# Nanobody design review: a YbgC/FadM family acyl-CoA thioesterase

Target, a thioesterase from Campylobacterota: MKIKIYYEDTDAGGVVYHTNYLKYCERARSELFFSRGLMPLGEDGSGFVVRSLKCDFLTPARLGDVLEVTTEISDTKRVSIRLKQSIYRCDIKIFEMDITLVFVKNSKPSKIPQKFLKIFDTL

Starting nanobody (VHH): QVQLQESGGGTVQPGGSLKLSCSAAPESGFEILFMGWFRQAPGQEREFVAGIAWWNDKTYYADSVKGRFTISRDNAMNAVYLQMNSVKAEDTAVYYCAAFVLDLRSILLQPRLYWGQGTQVTVSS

Here is the predicted structure of the unmutated complex.
Amino acid sequence: MKIKIYYEDTDAGGVVYHTNYLKYCERARSELFFSRGLMPLGEDGSGFVVRSLKCDFLTPARLGDVLEVTTEISDTKRVSIRLKQSIYRCDIKIFEMDITLVFVKNSKPSKIPQKFLKIFDTL
Amino acid sequence: QVQLQESGGGTVQPGGSLKLSCSAAPESGFEILFMGWFRQAPGQEREFVAGIAWWNDKTYYADSVKGRFTISRDNAMNAVYLQMNSVKAEDTAVYYCAAFVLDLRSILLQPRLYWGQGTQVTVSS
Repeated sequence: MKIKIYYEDTDAGGVVYHTNYLKYCERARSELFFSRGLMPLGEDGSGFVVRSLKCDFLTPARLGDVLEVTTEISDTKRVSIRLKQSIYRCDIKIFEMDITLVFVKNSKPSKIPQKFLKIFDTL
Repeated sequence: QVQLQESGGGTVQPGGSLKLSCSAAPESGFEILFMGWFRQAPGQEREFVAGIAWWNDKTYYADSVKGRFTISRDNAMNAVYLQMNSVKAEDTAVYYCAAFVLDLRSILLQPRLYWGQGTQVTVSS
């Protein structure tokens, strides 16, 4: 997934504000669902929530940069999925994140429905 | 919190056109990621119709509506529009606006899904 950096993405110092990298990663995850006519959250309150994340800000991005977000499966469990998400500028990694998602139903961890496992299998 | 207001439903002849509107009123600290439309016919599950991603204006359509329906947005109004052309009897349903929203005040940036109350579209001769 590609993202062009505009003024609205930058802080007063002229670099992308660091929490925006987390937003770009979330957009990339959500597009996996949207492209299949699915939502990562259901009308019944079920869906994926972020349990934990660890990220590294390796080098800043600036106005006019074109970034590419990549998403890979690190691990799949009955109720959780771990992903590795990286952001590149011109093949240089500028950000990386390990993130754990848990499928919940009625505010409790629940088995990931097969339809959602299929989304991640195409990674 | 985000509140959604739908309008534009009604009765239309087969082959006709109808335009649905939905506006969002997100509270401070919430960012719209995606807005779109789902529909539900009696006895059926709610199904995706069309949507638009807020960050890049990429549009998404169910196969059943491609080429007939067009989604668009108004950034200033936080609104989406569904232009329904060449409507068929199979398009008869309650149409629900949906917003996929990021809570920027959450440490984990948890997304949330909000629904409108629905607007009826009836295609009949």

The site centres on a target helix running from charged Lys23, Glu26, Arg27 and Glu31 to Phe34 and Ser35. A loop carrying Met39, Pro40, Leu41 and Glu43 follows, then a strand around Val50. The binder's CDR1 and CDR2 face the helix, its framework meets the loop, and CDR3 reaches all three parts.

Numbering is sequential along each chain and follows no antibody scheme. The structures are modelled, so every effect on binding is a prediction, not a measurement.

## CDR3 leucines and the aromatics over the helix

The first variant has glutamine in place of binder Leu102, and it is predicted to bind more loosely than the starting design. The leucine rests against target Lys23, whereas the variant has no reliable pose. A polar amide may be a poorer partner for the lysine's hydrocarbon stem.

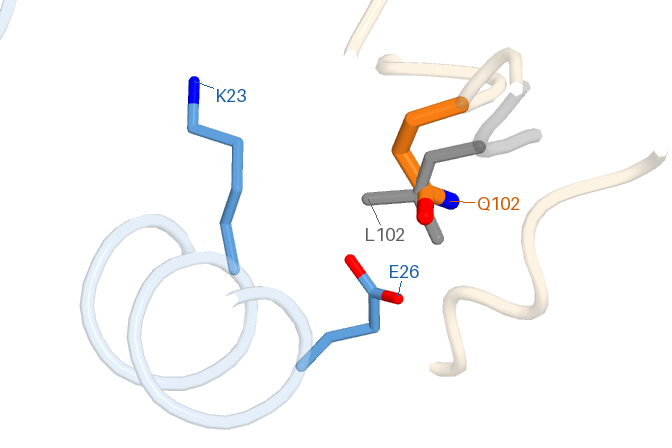
Glutamine (orange) in place of binder Leu102 (gray), with target Lys23 and Glu26 in blue. Dashes in these pictures mark polar contacts in a single prediction; some don't hold up in repeat predictions, and the text doesn't count them.

If the starting design takes tyrosine in place of Phe34 and arginine in place of Leu108, it is expected to bind worse. Binder Phe34 lies against target Phe34 and Met39, and Leu108 against target Val50. Both edits add polarity at nonpolar contacts, but the variant cannot be placed with confidence and neither edit can be singled out.

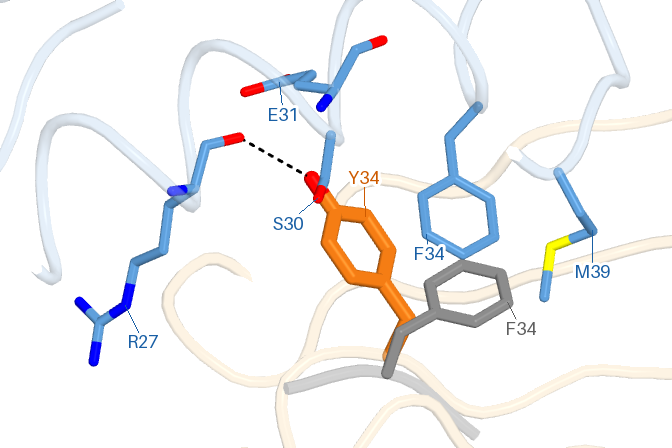
Tyrosine in place of binder Phe34, with target Glu31, Phe34 and Met39.

Prediction places arginine in place of binder Lys58, with isoleucine in place of Leu108, below the running best. Lys58 only grazes target Glu31, while Leu108 meets target Val50. Both edits alter shape more than chemistry, and the uncertain pose leaves the loss unexplained.

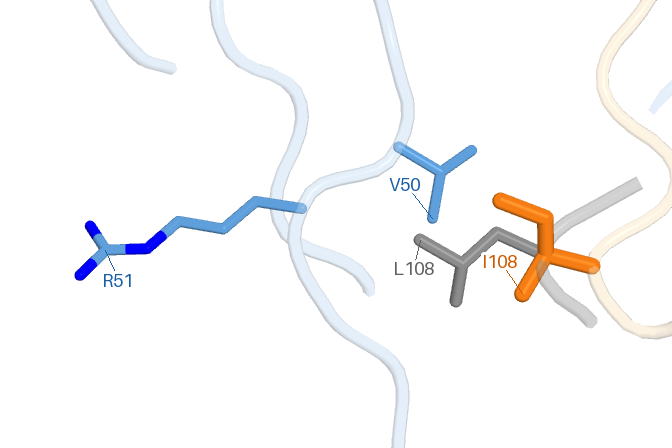
Isoleucine in place of binder Leu108, with target Val50 and Arg51.

Next come tyrosine in place of binder Lys58 and asparagine in place of Tyr60, and the result is a looser predicted binder. Tyr60 hydrogen-bonds to target Glu31 and covers target Phe34 and Ser35. Asparagine is probably too short to do both, though this paired variant gives no dependable pose to check.

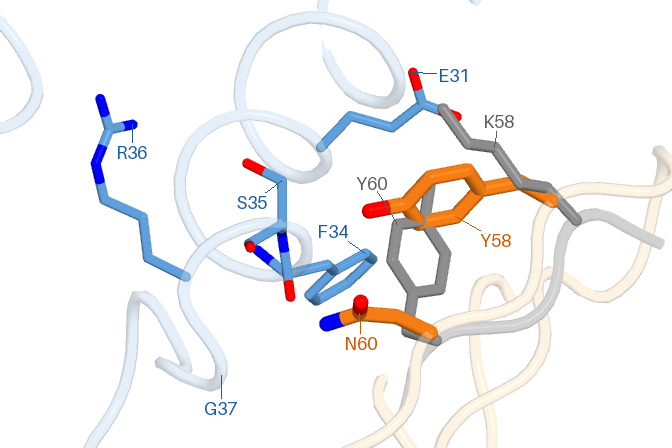
Asparagine in place of binder Tyr60 and tyrosine in place of Lys58, laid onto the earlier design's pose beside target Glu31, Phe34 and Ser35.

## CDR1 and the charged end of the helix

If glutamate is put in place of binder Leu33, the nanobody is predicted to bind far better, and this variant becomes the running best. The leucine hardly reaches target Glu26, and the glutamate sits near that like charge, which does not explain a gain. Elsewhere, binder Lys58 forms a salt bridge with target Glu31, so the benefit may be indirect.

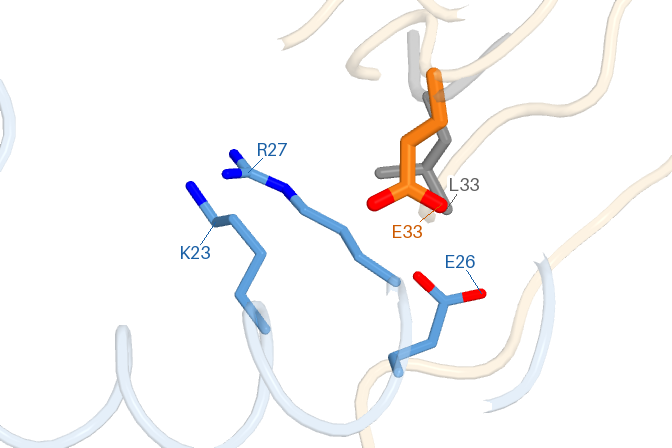
Glutamate in place of binder Leu33, with target Lys23, Glu26 and Arg27.

Modelling ranks arginine in place of binder Glu33, with isoleucine in place of Leu104, below the running best. Arginine forms a salt bridge with target Glu26 but approaches the positive target Arg27, while residue 104 skims target Lys23 either way. Binder Phe100 loses target Ser30, and binder Leu102 loses target Lys23. Repulsion and lost packing may outweigh the new bridge.

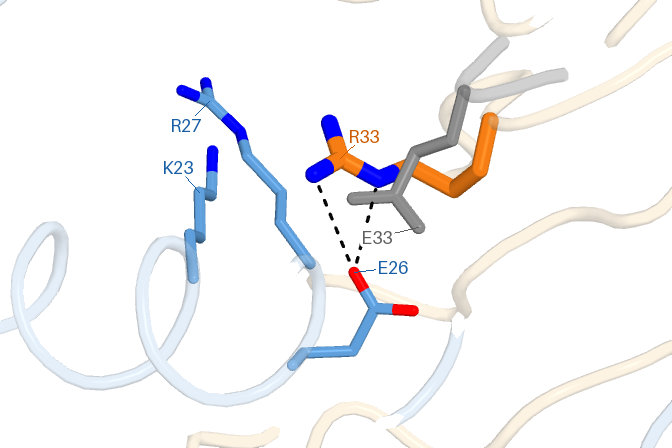
Arginine in place of binder Glu33, with target Lys23, Glu26 and Arg27.

The next variant has aspartate in place of binder Glu31 and valine in place of Leu108, and its computed binding is looser. Aspartate keeps the salt bridge to target Lys23 but no longer lies against that side chain. Valine, like the leucine, touches target Val50 and Leu53. Shorter reach at either position could be the cost.

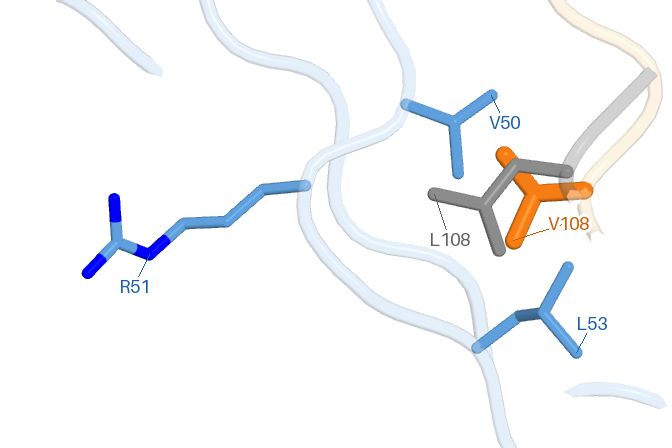
Valine in place of binder Leu108, with target Val50, Arg51 and Leu53.

## The loop, the strand and the neighbouring charges

If the running best takes valine in place of Leu113, it is expected to bind worse. Leucine spans target Met39, Leu41 and Gly42, and the shorter valine gives up Gly42. Binder Phe100 gains a contact with target Glu26, apparently too little to compensate.

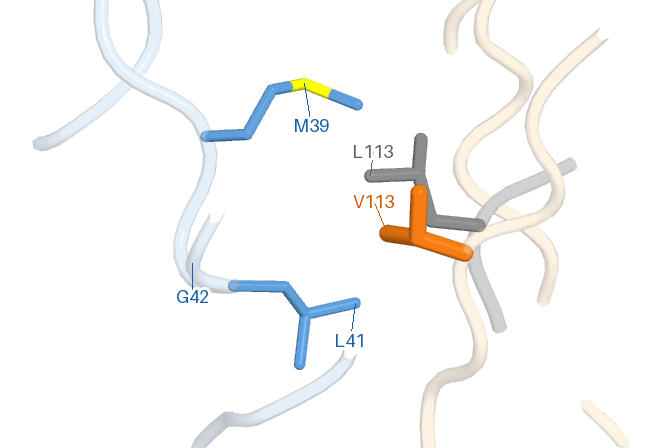
Valine in place of binder Leu113, with target Met39, Leu41 and Gly42.

Prediction puts tyrosine in place of binder Glu33, with arginine in place of Pro111, far below the running best. Tyrosine trades the like-charge pairing for a hydrogen bond to target Ser30 and contact with target Phe34. Arginine keeps proline's contact with target Leu41 and adds target Pro40, a salt bridge to Glu26 and a hydrogen bond to Ser30. However, binder Phe100 loses target Ser30 and Phe34, suggesting that the larger side chains crowd existing packing.

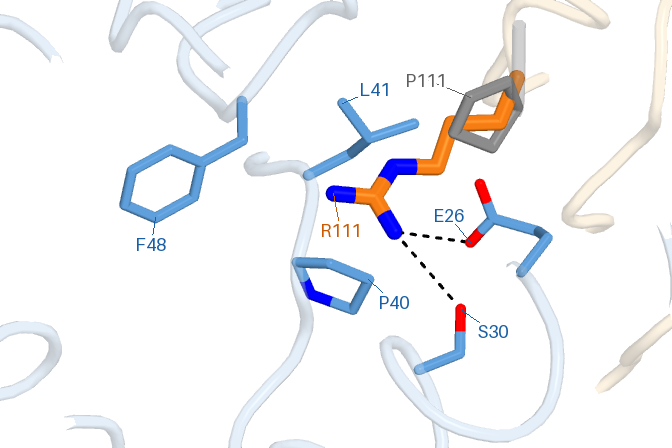
Arginine in place of binder Pro111, with target Glu26, Ser30, Pro40 and Leu41.

Tyrosine in place of binder Glu31 is evaluated alone, and the predicted result is a far looser binder. Glutamate lies along target Lys23 and pairs with its charge, whereas tyrosine merely brushes target Arg27. Losing that salt bridge and its packing is the likely cause.

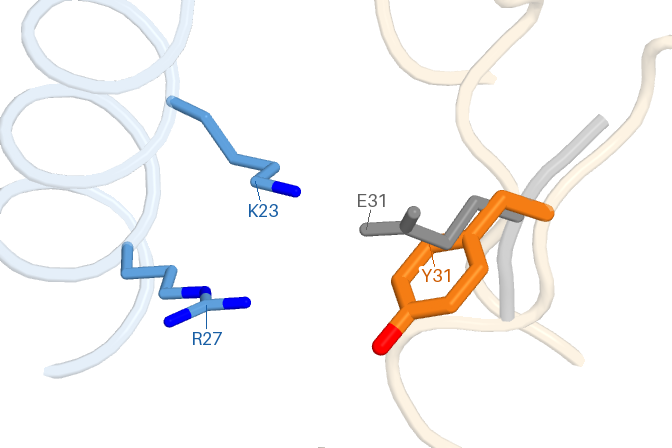
Tyrosine in place of binder Glu31, with target Lys23 and Arg27.

If the binder takes lysine in place of Leu108 and isoleucine in place of Leu113, it is expected to bind about equally well, and neither edit is kept. Lysine loses target Leu53 but stays on Val50 and hydrogen-bonds to its backbone. Isoleucine retains target Met39 and Leu41 without Gly42. Binder Gln110 exchanges packing on target Val50 for a backbone hydrogen bond to target Phe48, so gains and losses plausibly cancel.

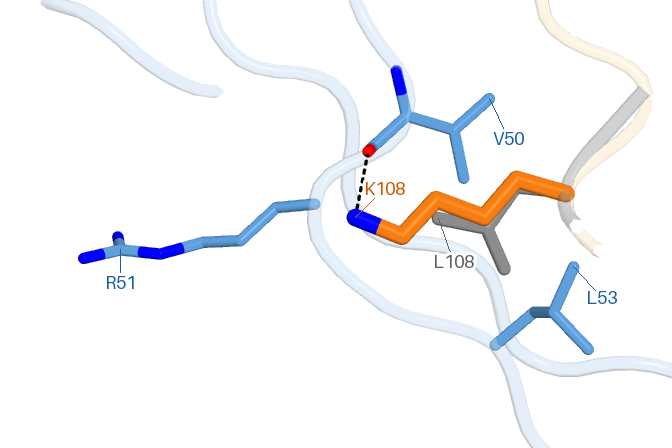
Lysine in place of binder Leu108, with target Val50, Arg51 and Leu53.

## Packing along the helix and around target Phe34

Modelling ranks isoleucine in place of binder Ala53, with valine in place of Phe100, above the running best, and both edits carry forward. Alanine has no steady contact, whereas isoleucine reaches target Phe34. Valine keeps target Phe34 and Pro40 but releases Ser30, Met39 and Leu41. Binder Glu33 also settles against target Phe34, binder Trp55 moves from that ring to target Ile3, and binder Gln110 bonds to the backbone of target Phe48. The pair seems to redistribute bulk favorably, though neither edit is tested alone.

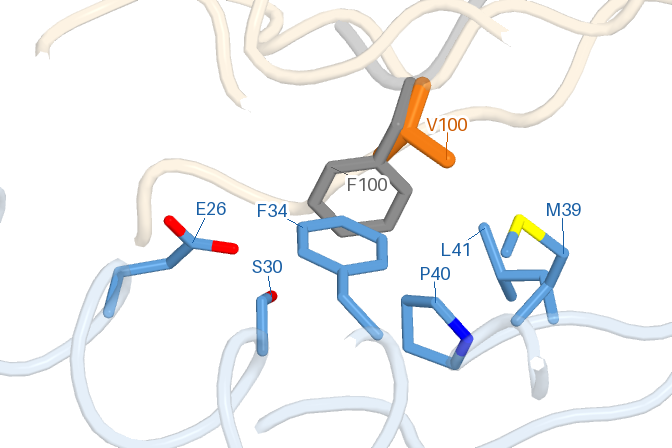
Valine in place of binder Phe100, with target Ser30, Phe34, Met39, Pro40 and Leu41.

Next are tryptophan in place of binder Leu102 and isoleucine in place of Leu109, which give a far looser predicted binder. Leu102 now rests on target Glu26, and tryptophan adds target Lys23. Residue 109 leaves target Leu22 and Lys23 for Val50, which binder Leu108 loses. Either the large ring or isoleucine's branching may disturb how CDR3 sits, despite a new salt bridge from binder Glu31 to target Arg27.

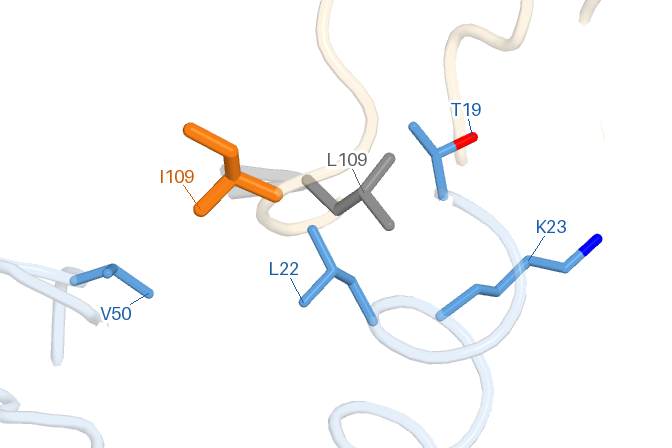
Isoleucine in place of binder Leu109, with target Leu22, Lys23 and Val50.

If the running best takes tyrosine in place of Phe34 and valine in place of Leu113, it is predicted to bind better, and both edits are kept. Tyrosine preserves the contacts with target Phe34 and Met39, while valine adds target Pro40 to Met39 and Leu41. Binder Ile53 gains target Glu31, and binder Val100 gains target Met39. Each edit appears in an earlier losing variant, so the benefit probably depends on their pairing or on the changed surroundings, such as the smaller residue 100.

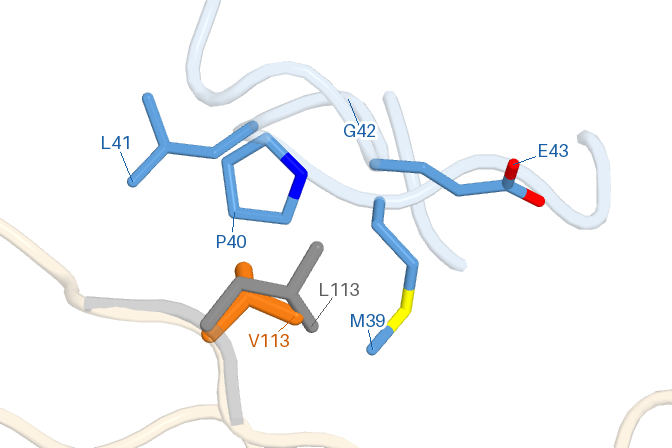
Valine in place of binder Leu113, with target Met39, Pro40 and Leu41.

Prediction puts lysine in place of binder Tyr60 below the running best. Lysine keeps target Ser35 and shifts toward Arg36 and Gly37, abandoning target Phe34 and the hydrogen bond to target Glu31. Binder Trp55 also slips from target Met1 and Ile3 back to Phe34. Tyrosine's ring and hydroxyl appear to suit this mixed surface better than a flexible cation does.

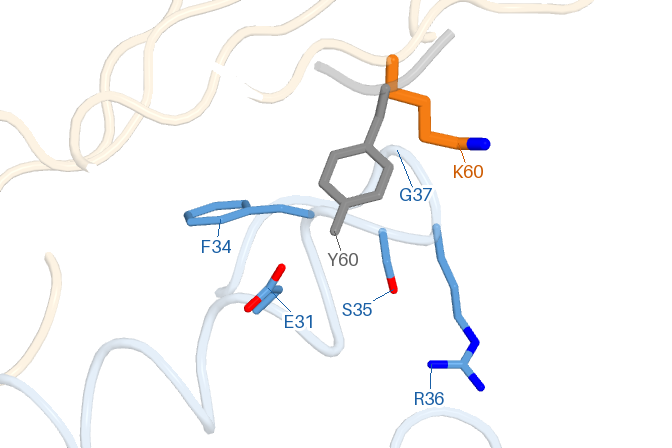
Lysine in place of binder Tyr60, with target Glu31, Phe34, Ser35, Arg36 and Gly37.

## The whole interface

The best design overall: QVQLQESGGGTVQPGGSLKLSCSAAPESGFEIEYMGWFRQAPGQEREFVAGIIWWNDKTYYADSVKGRFTISRDNAMNAVYLQMNSVKAEDTAVYYCAAVVLDLRSILLQPRVYWGQGTQVTVSS

It carries glutamate in place of Leu33, tyrosine in place of Phe34, isoleucine in place of Ala53, and valine in place of both Phe100 and Leu113. It is predicted to bind far better than the start, with a confidently modelled interface.

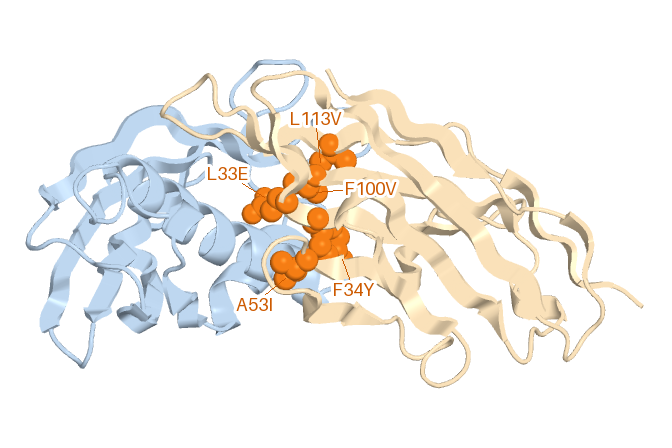
The final complex, with the target pale blue, the binder pale orange and the side chains that differ from the start as orange spheres.

The predictions favor a binder that surrounds target Phe34 and the Met39 to Leu41 stretch with aromatics at positions 34 and 60 and compact aliphatic side chains at 53, 100 and 113, best treated as a set. On the charged helix, they favor binder Glu31 against target Lys23, binder Lys58 and Tyr60 against target Glu31, and glutamate at 33 despite its like-charged neighbour. Binder leucines 102, 108 and 109 cover the helix and strand, with Gln110 bonding to the strand's backbone.

The predictions argue against shortening or neutralizing binder Glu31, removing the ring at 60, or putting glutamine at 102. Variants with bulky residues at 33, 102 or 111 also fare poorly, although each carries a second edit. New salt bridges are not favored here when they come at the expense of existing CDR3 packing.